Reshaping a minibinder for a viral ankyrin repeat protein

The target is an ankyrin repeat protein from Megamimivirinae, possibly just one domain of it: MMKMIIDNGFKVPYDTCMKIACKNGSLDVVKFLVEGKYYTYKLCEHCAVTLAFEHNHVDILKYLIDNNYIKYNVRFLLKSIELVMNRKYYDSLIYISTLSNFNKSKIIMVAKKNQIDVRDIFANIKLKYIYF

The starting binder has 90 residues: SNSEAFKKYSKKSQKQFRRGQRLYKIAIRLQRTISRKTRKRRKAAAAGDKKRAARLQRQIRGLTREADRTARIQLRLMRQIARREKRRQQ

Computed backbone of the complex, before any changes:
């Protein structure tokens, strides 16, 4: 329905709208923008995803990452872990733990770097951590 | 032809559509101004003029907040028109 209104001449500033949708948790707007190809990958993709991480919108994160609308690498993954760990967004961290380039050592590495007790982190995301 | 299609919407939706278009013109002016000030900030930073770069950065942040506010209203109008017009077709 939103597509018909835009096709009838209703104009929006798409990049700004994508940022606001990610910040506010408006998954329907995010889907509309990416599926309709109104939002281009290059301009604000990492900025928009960072806003979804910063506001703990796991549904938007899942949608964008699982459907390959954004590209991620180990560096971006580590920054994402650090951001959500410091903000105690355990729902987002649980989702990150399902990604193919994730392993437990990445949590331990980030926790050590940020002087965070890794036992607290593993307890909150229900991953076993065996002390040695 | 597409510019005439909204005249088939309810009168309330037509009013919101026109308001949305006025807000779009404002959003484009804000983006243009932000782009211009961003270039000036980068030039000031490269020249070592820290006070001017900081002033420009504050102006850019304020304009960005205005652009975000404008886009938020446009999204709300678009969603309200879409919701209303869908109900009228059912």
């Amino acid at each position: 329905m939103m597509k018909m209104i835009i096709d009838n001449g209703f104009k929006v500033p798409y990049d700004t709208c994508m940022k606001i949708a990610c910040k506010n948790g408006s998954l329907d707007v995010v889907k509309f923008l990416v599926e309709g190809k109104y939002y281009t990958y290059k301009l604000c993709e990492h900025c928009a995803v960072t806003l979804a991480f910063e506001h703990n919108h796991v549904d938007i994160l899942k949608y964008l990452i699982d459907n390959n609308y954004i590209k991620y690498n180990v560096r971006f993954l580590l920054k994402s872990i650090e951001l959500v760990m410091n903000r105690k967004y355990y729902d987002s961290l649980i989702y990150i733990s399902t990604l193919s380039n994730f392993n437990k050592s990445k949590i331990i590495m980030v926790a050590k770097k940020n002087q965070i007790d890794v036992r607290d982190i593993f307890a909150n995301i229900k991953l076993k951590y065996i002390y040695f | 032809s597409n510019s005439e299609a909204f005249k088939k919407y309810s009168k309330k939706s037509q009013k919101q559509f026109r308001r949305g278009q006025r807000l779009y013109k404002i959003a484009i002016r804000l983006q243009r101004t932000i782009s211009r000030k961003t270039r000036k900030r980068r030039k000031a930073a490269a020249a070592g003029d820290k006070k001017r770069a900081a002033r420009l950065q504050r102006q850019i942040r304020g304009l960005t907040r205005e652009a975000d506010r404008t886009a938020r209203i446009q999204l709300r109008l678009m969603r309200q028109i879409a919701r209303r017009e869908k109900r009228r077709q059912q």

The site is largely hydrophobic. The binder's second helix lies along a target loop running from G9 to P13, with F17, Q21 and Y24 facing it. Its third helix meets that loop too, along with target M1, M2, I5, T16, C17 and I20.

All structures and outcomes here are computed, not measured, with each effect drawn from a comparison of predicted interfaces. Every variant is made from the running best, initially the starting binder, and swaps always refer to binder residues.

Do Q74I and R79I leave the target more firmly bound? Yes, the prediction is firmer binding, and both carry forward. Binder Q74 hydrogen-bonds to the backbone of target K11 and touches P13, whereas isoleucine nestles against F10, V12 and P13. Binder 79 gives up a salt bridge to target D28 and just grazes M2 and V29, while binder Q31 gains a hydrogen bond to target T16. Covering the loop's greasy side chains plausibly outweighs the lost polar bonds.

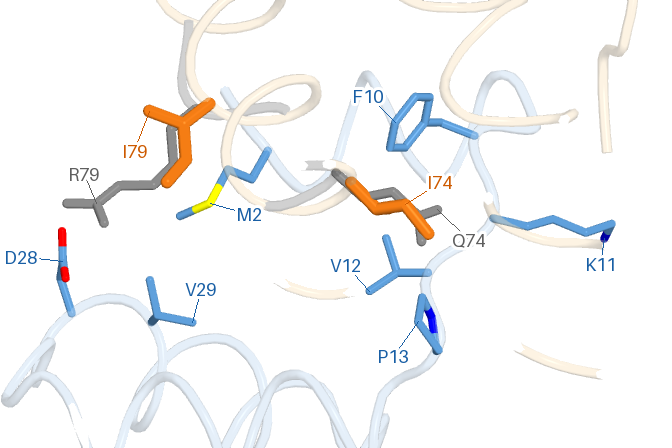
Q74I and R79I near target F10, V12, P13 and D28, with old side chains gray, new ones orange and target residues blue. Throughout, dashed lines are the polar contacts of just the one model drawn; only those that persist from model to model count as bonds in the text.

Does a variant with A27G, D68E, I79T and A82Q gain or lose affinity? Neither: predicted affinity is about the same, so the running best stays. Binder Q82 adds hydrogen bonds to the backbone of target M1 and M2, and binder 68 shifts its salt bridge from target K19 to K23. But binder 27 and 79 lose their contacts, and I81 leaves target F10, so gains and losses may cancel.

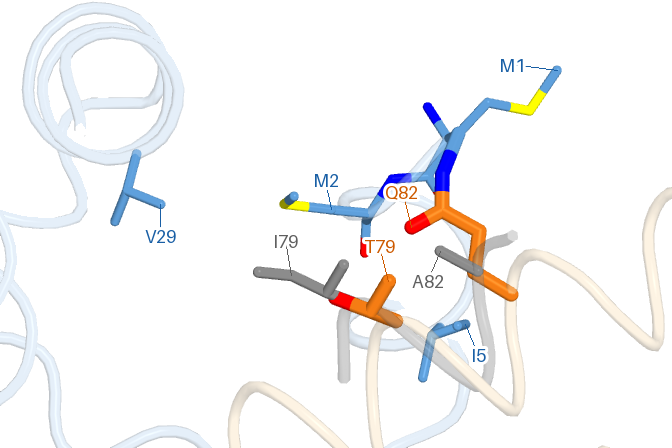
A82Q and I79T beside target M1, M2, I5 and V29.

Is binding increased, decreased or unchanged by N2H and F17S? Sharply decreased, in the prediction. Binder N2 only skims target D7 and N8, while F17 rests against G9 and F10. The variant has no reliable placement, so its new contacts are unknown, but losing the aromatic ring is the likelier cause.

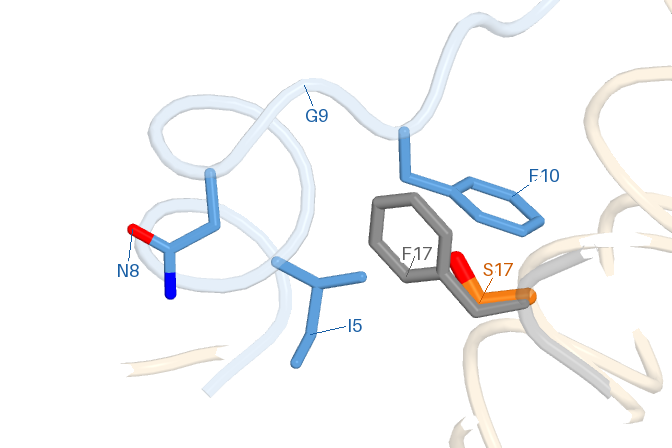
F17S with target G9 and F10.

Weaker or stronger: the binder with A67K, A71L, M78E and A82L? Much weaker, as modelled, with no trustworthy complex to inspect. Binder M78 sits among target M2, I6 and F10, where a charge would probably be costly to bury. Enlarging the alanines could also crowd target T16, M1 and M2.

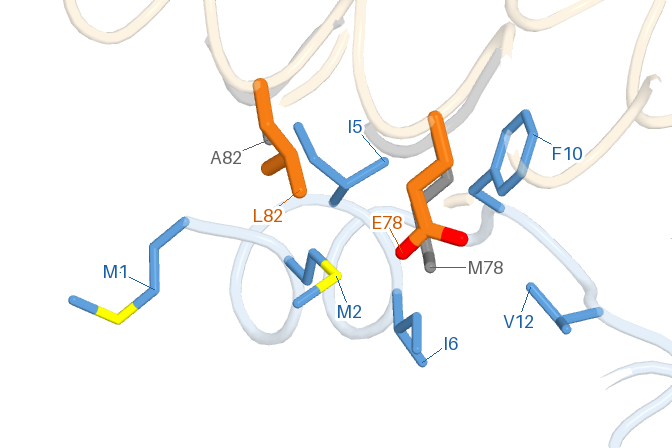
M78E and A82L near target M1, M2, I6 and F10.

Is the target held more firmly with Y9H, Y24E, A27G and A82S? No, the expected hold is far looser, and the docking is uncertain. Binder Y9 engages target I5 and N8, and Y24 spans target K11 through P13. Replacing both tyrosines and two contacting alanines may strip away too much nonpolar surface.

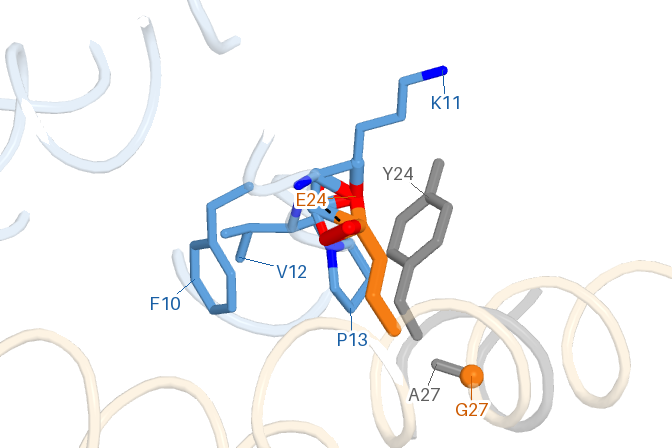
Y24E and A27G along target K11, V12 and P13.

Do G20P, Q31F, I74Y and I81M win or cost affinity? They cost a great deal of predicted affinity, leaving no clear binding mode. Proline could distort the binder's second helix, F31 cannot keep the hydrogen bond to target T16, and tyrosine may overfill the space I74 occupies against the target loop.

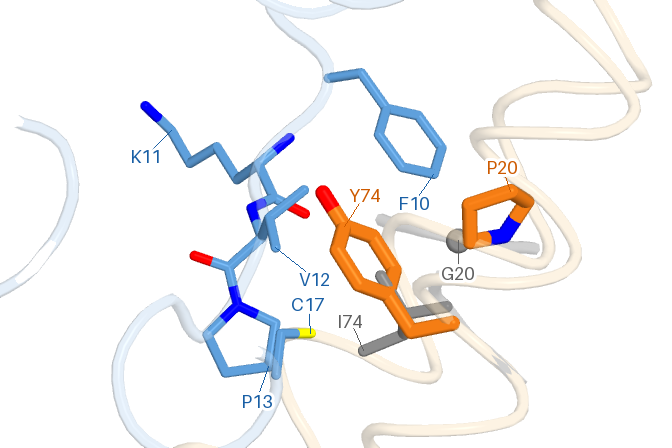
I74Y and G20P around target F10, V12 and P13.

What do F17L, D68L, I74M and L75F do to binding? Computed binding falls steeply, and no dependable arrangement emerges. Binder 68 can no longer form its salt bridge to target K19, and the other swaps reshape contacts with the target's loop and V29. Being hydrophobic is apparently not enough.

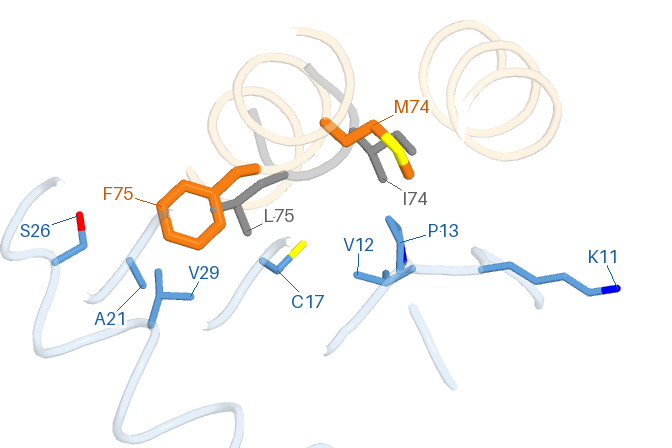
I74M and L75F near target V12, P13, C17 and V29.

Weaker or stronger with S1M and L77S? Neither, by prediction, and the swaps are not kept. Both positions are peripheral: binder 1 brushes target D7 before and after, now reaching G9 too, and binder 77 stays at the fringe of target F10. Binder I81 loses its contact with F10 at no evident net cost.

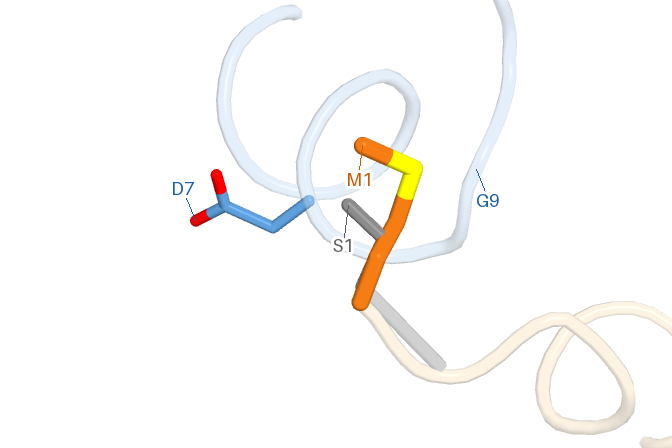
S1M beside target D7 and G9.

Would Y9L, F17R, D68R and R72Y tighten the grip? No, the modelled grip is much weaker, with no settled position on the target. The swaps remove the rings facing target I5 and F10 and alter a contact with I20. Reversing the charge at binder 68 could also turn attraction to target K19 into repulsion.

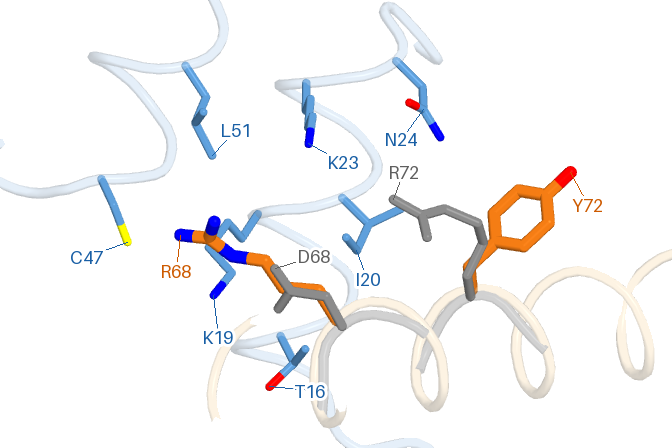
R72Y and D68R near target K19, I20 and K23.

Does affinity rise or fall with Y24K and M78R? It is predicted to fall a long way. Binder Y24 covers the target loop, and M78 meets target M2, I6 and F10. The new contacts are unresolved, but positive charges seem poorly suited to these mostly nonpolar spots, especially beside target K11.

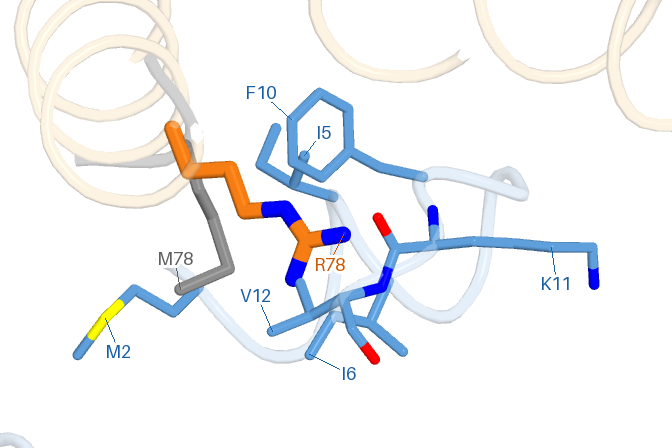
M78R among target M2, I5, I6 and F10.

Do M78G and I79Y increase binding, decrease it or leave it alone? They increase predicted binding, and this becomes the running best. Glycine gives up methionine's close contacts, only grazing target M2, I5 and F10, while Y79 settles against M2, which isoleucine merely brushed. Binder A82 shifts from target M2 to I5. Perhaps the vacated space lets the helix reseat, though neither swap is tested alone.

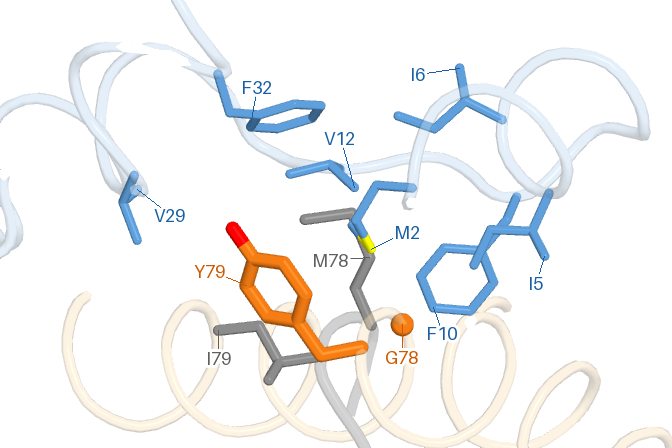
M78G and I79Y with target M2, I5, F10 and V29.

Is the binder weaker or stronger with F17M, Y24L, D68N and A71Q? Far weaker, the calculation suggests, without a credible complex. Both aromatic rings along the target loop disappear, the contact with target I20 is altered, and glutamine may be too large where alanine meets target T16.

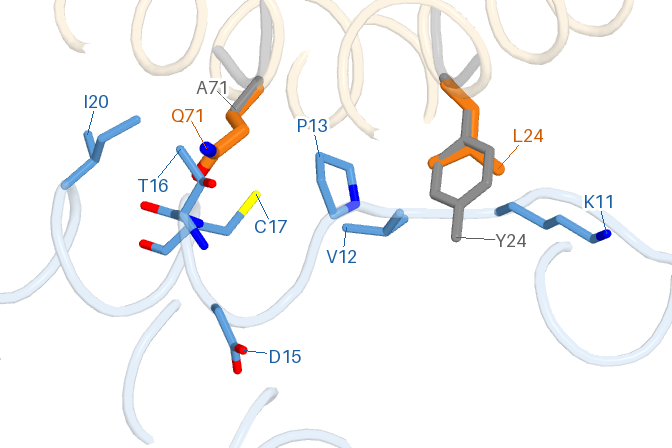
A71Q and Y24L near target K11, P13 and T16.

Do L75F and I81W secure the target more firmly? No, much less firmly in the prediction, and the placement is unclear. Binder L75 fits against target C17 and V29, and I81 against target I5 and F10. Bulky, rigid rings may not fit where those branched side chains do.

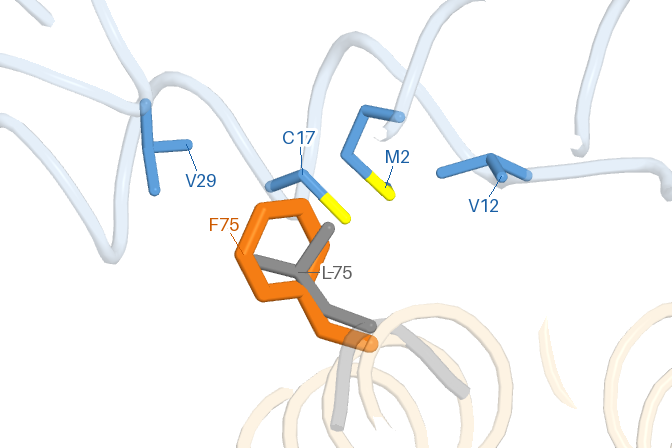
L75F beside target M2, V12, C17 and V29.

Does the variant with Y79R and A82V gain or lose affinity? It loses predicted affinity. Arginine only skims target M2 and V29, giving up tyrosine's closer contact without restoring the original salt bridge to D28. Binder V82 and L75 both pick up target M2, but I81 comes away from target I5 and F10, apparently a poor trade.

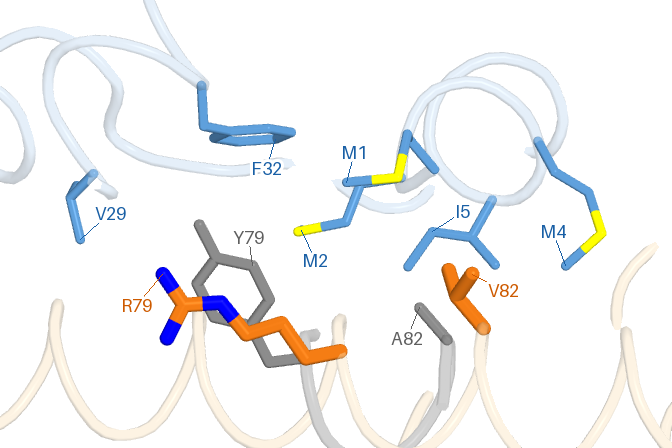
A82V and Y79R near target M1, M2, I5 and V29.

How does binding respond to S3P, Y24K, Q80R and A82F? Computed binding drops sharply, with no convincing fit. Binder 3 and 80 have little or no target contact, so suspicion falls on losing Y24 from the target loop and forcing a ring into alanine's place by target M1 and I5.

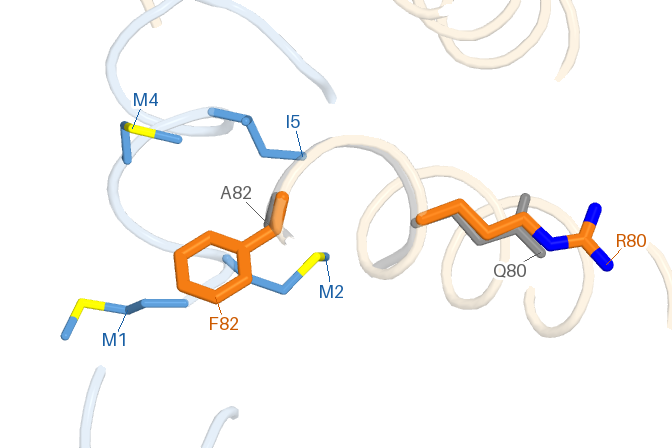
A82F and Q80R with target M1, M2, M4 and I5.

Weaker or stronger: Y9F, D68M, L75S and I81S together? Much weaker, as predicted, and the geometry is uncertain. Small polar serines would probably uncover target C17, V29, I5 and F10. Binder 9 also loses the hydroxyl that likely bonds to target N8, and binder 68 loses its charge.

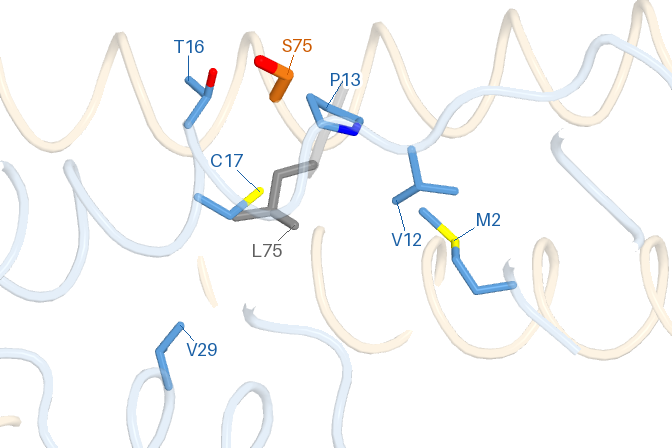
L75S near target V12, C17 and V29.

Is the target bound more firmly after Q21Y and I81K? No, far less firmly according to the model, which cannot place the variant reliably. Binder Q21 hydrogen-bonds to the backbone of target K11, a link tyrosine may not reproduce, and lysine brings charge to where I81 meets target I5 and F10.

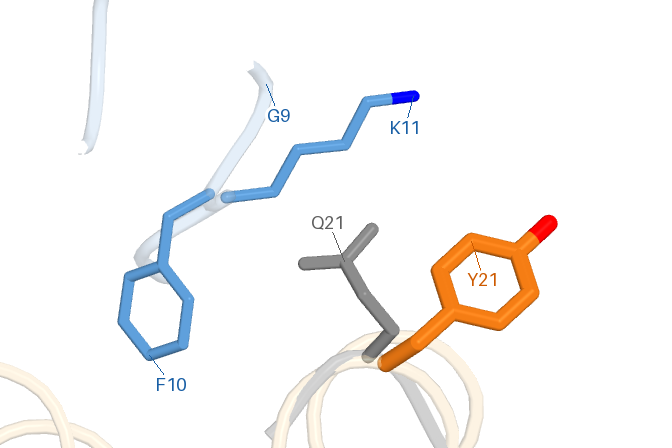
Q21Y beside target G9, F10 and K11.

Is affinity gained or lost with L77V and I81K? Much of the expected affinity is lost, and the new contacts cannot be read. Binder L77 hardly reaches target F10, whereas I81 lies against both I5 and F10. With I81K in successive steep losses, lysine looks the likely problem, though it is never isolated.

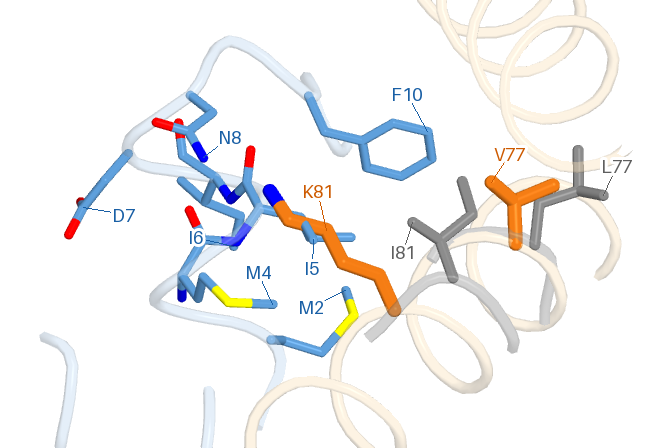
I81K and L77V near target I5 and F10.

Is binding increased, decreased or unchanged by F6A, K15R, A27S and R72A? Increased, in the prediction, and all four are kept. Binder 6 and 15 make no lasting target contact either way, S27 touches target P13 as alanine did, and A72 retains only a trace of arginine's contact with target I20. These contacts do not explain the gain.

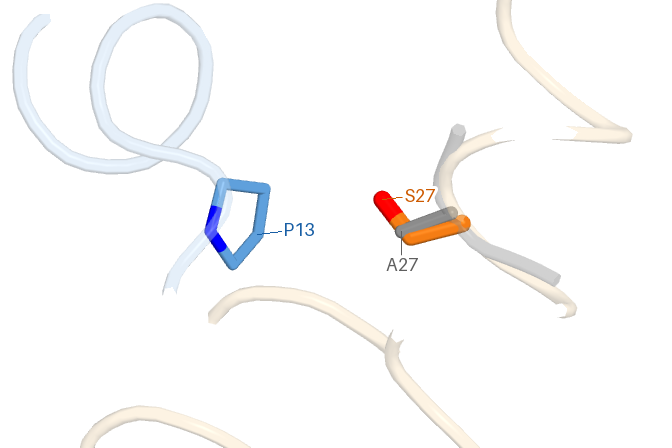
A27S beside target P13.

That variant is the overall best, predicted to bind far better than the start. It carries F6A, K15R, A27S, R72A, Q74I, M78G and R79Y: SNSEAAKKYSKKSQRQFRRGQRLYKISIRLQRTISRKTRKRRKAAAAGDKKRAARLQRQIRGLTREADRTAAIILRLGYQIARREKRRQQ

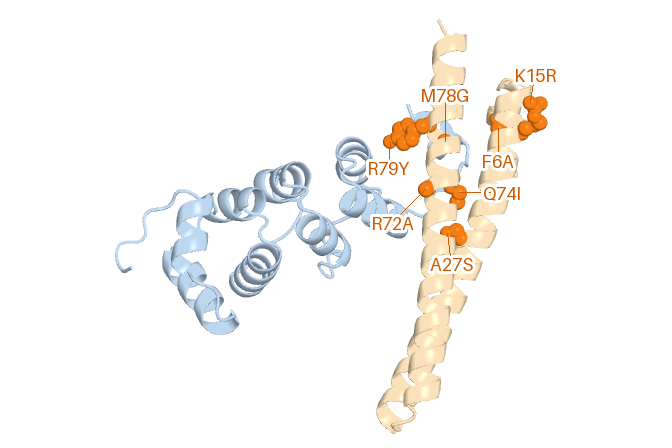
The final complex, with the target pale blue, the binder pale orange and side chains that differ from the start as orange spheres.

The predictions favor a binder that covers the target's G9 to P13 loop with well-fitted nonpolar side chains: aromatics at binder 17 and 24 and isoleucine at 74. Alongside, they favor branched hydrophobes at 75 and 81, facing target C17 and V29 and target I5 and F10 respectively. Near target M2, glycine at binder 78 paired with tyrosine at 79 does well, and alanine suffices at 71 and 82. Polar links complete the interface, from binder Y9, Q21, Q31 and D68 to target N8, the K11 backbone, T16 and K19, in that order.

The predictions disfavor removing the rings at binder 17 and 24, placing charges at 24, 78 or 81, and introducing large aromatics at 74, 75, 81 or 82. Because every swap comes with others, these preferences are inferences from combinations, but together they suggest that shape matters here as much as hydrophobicity.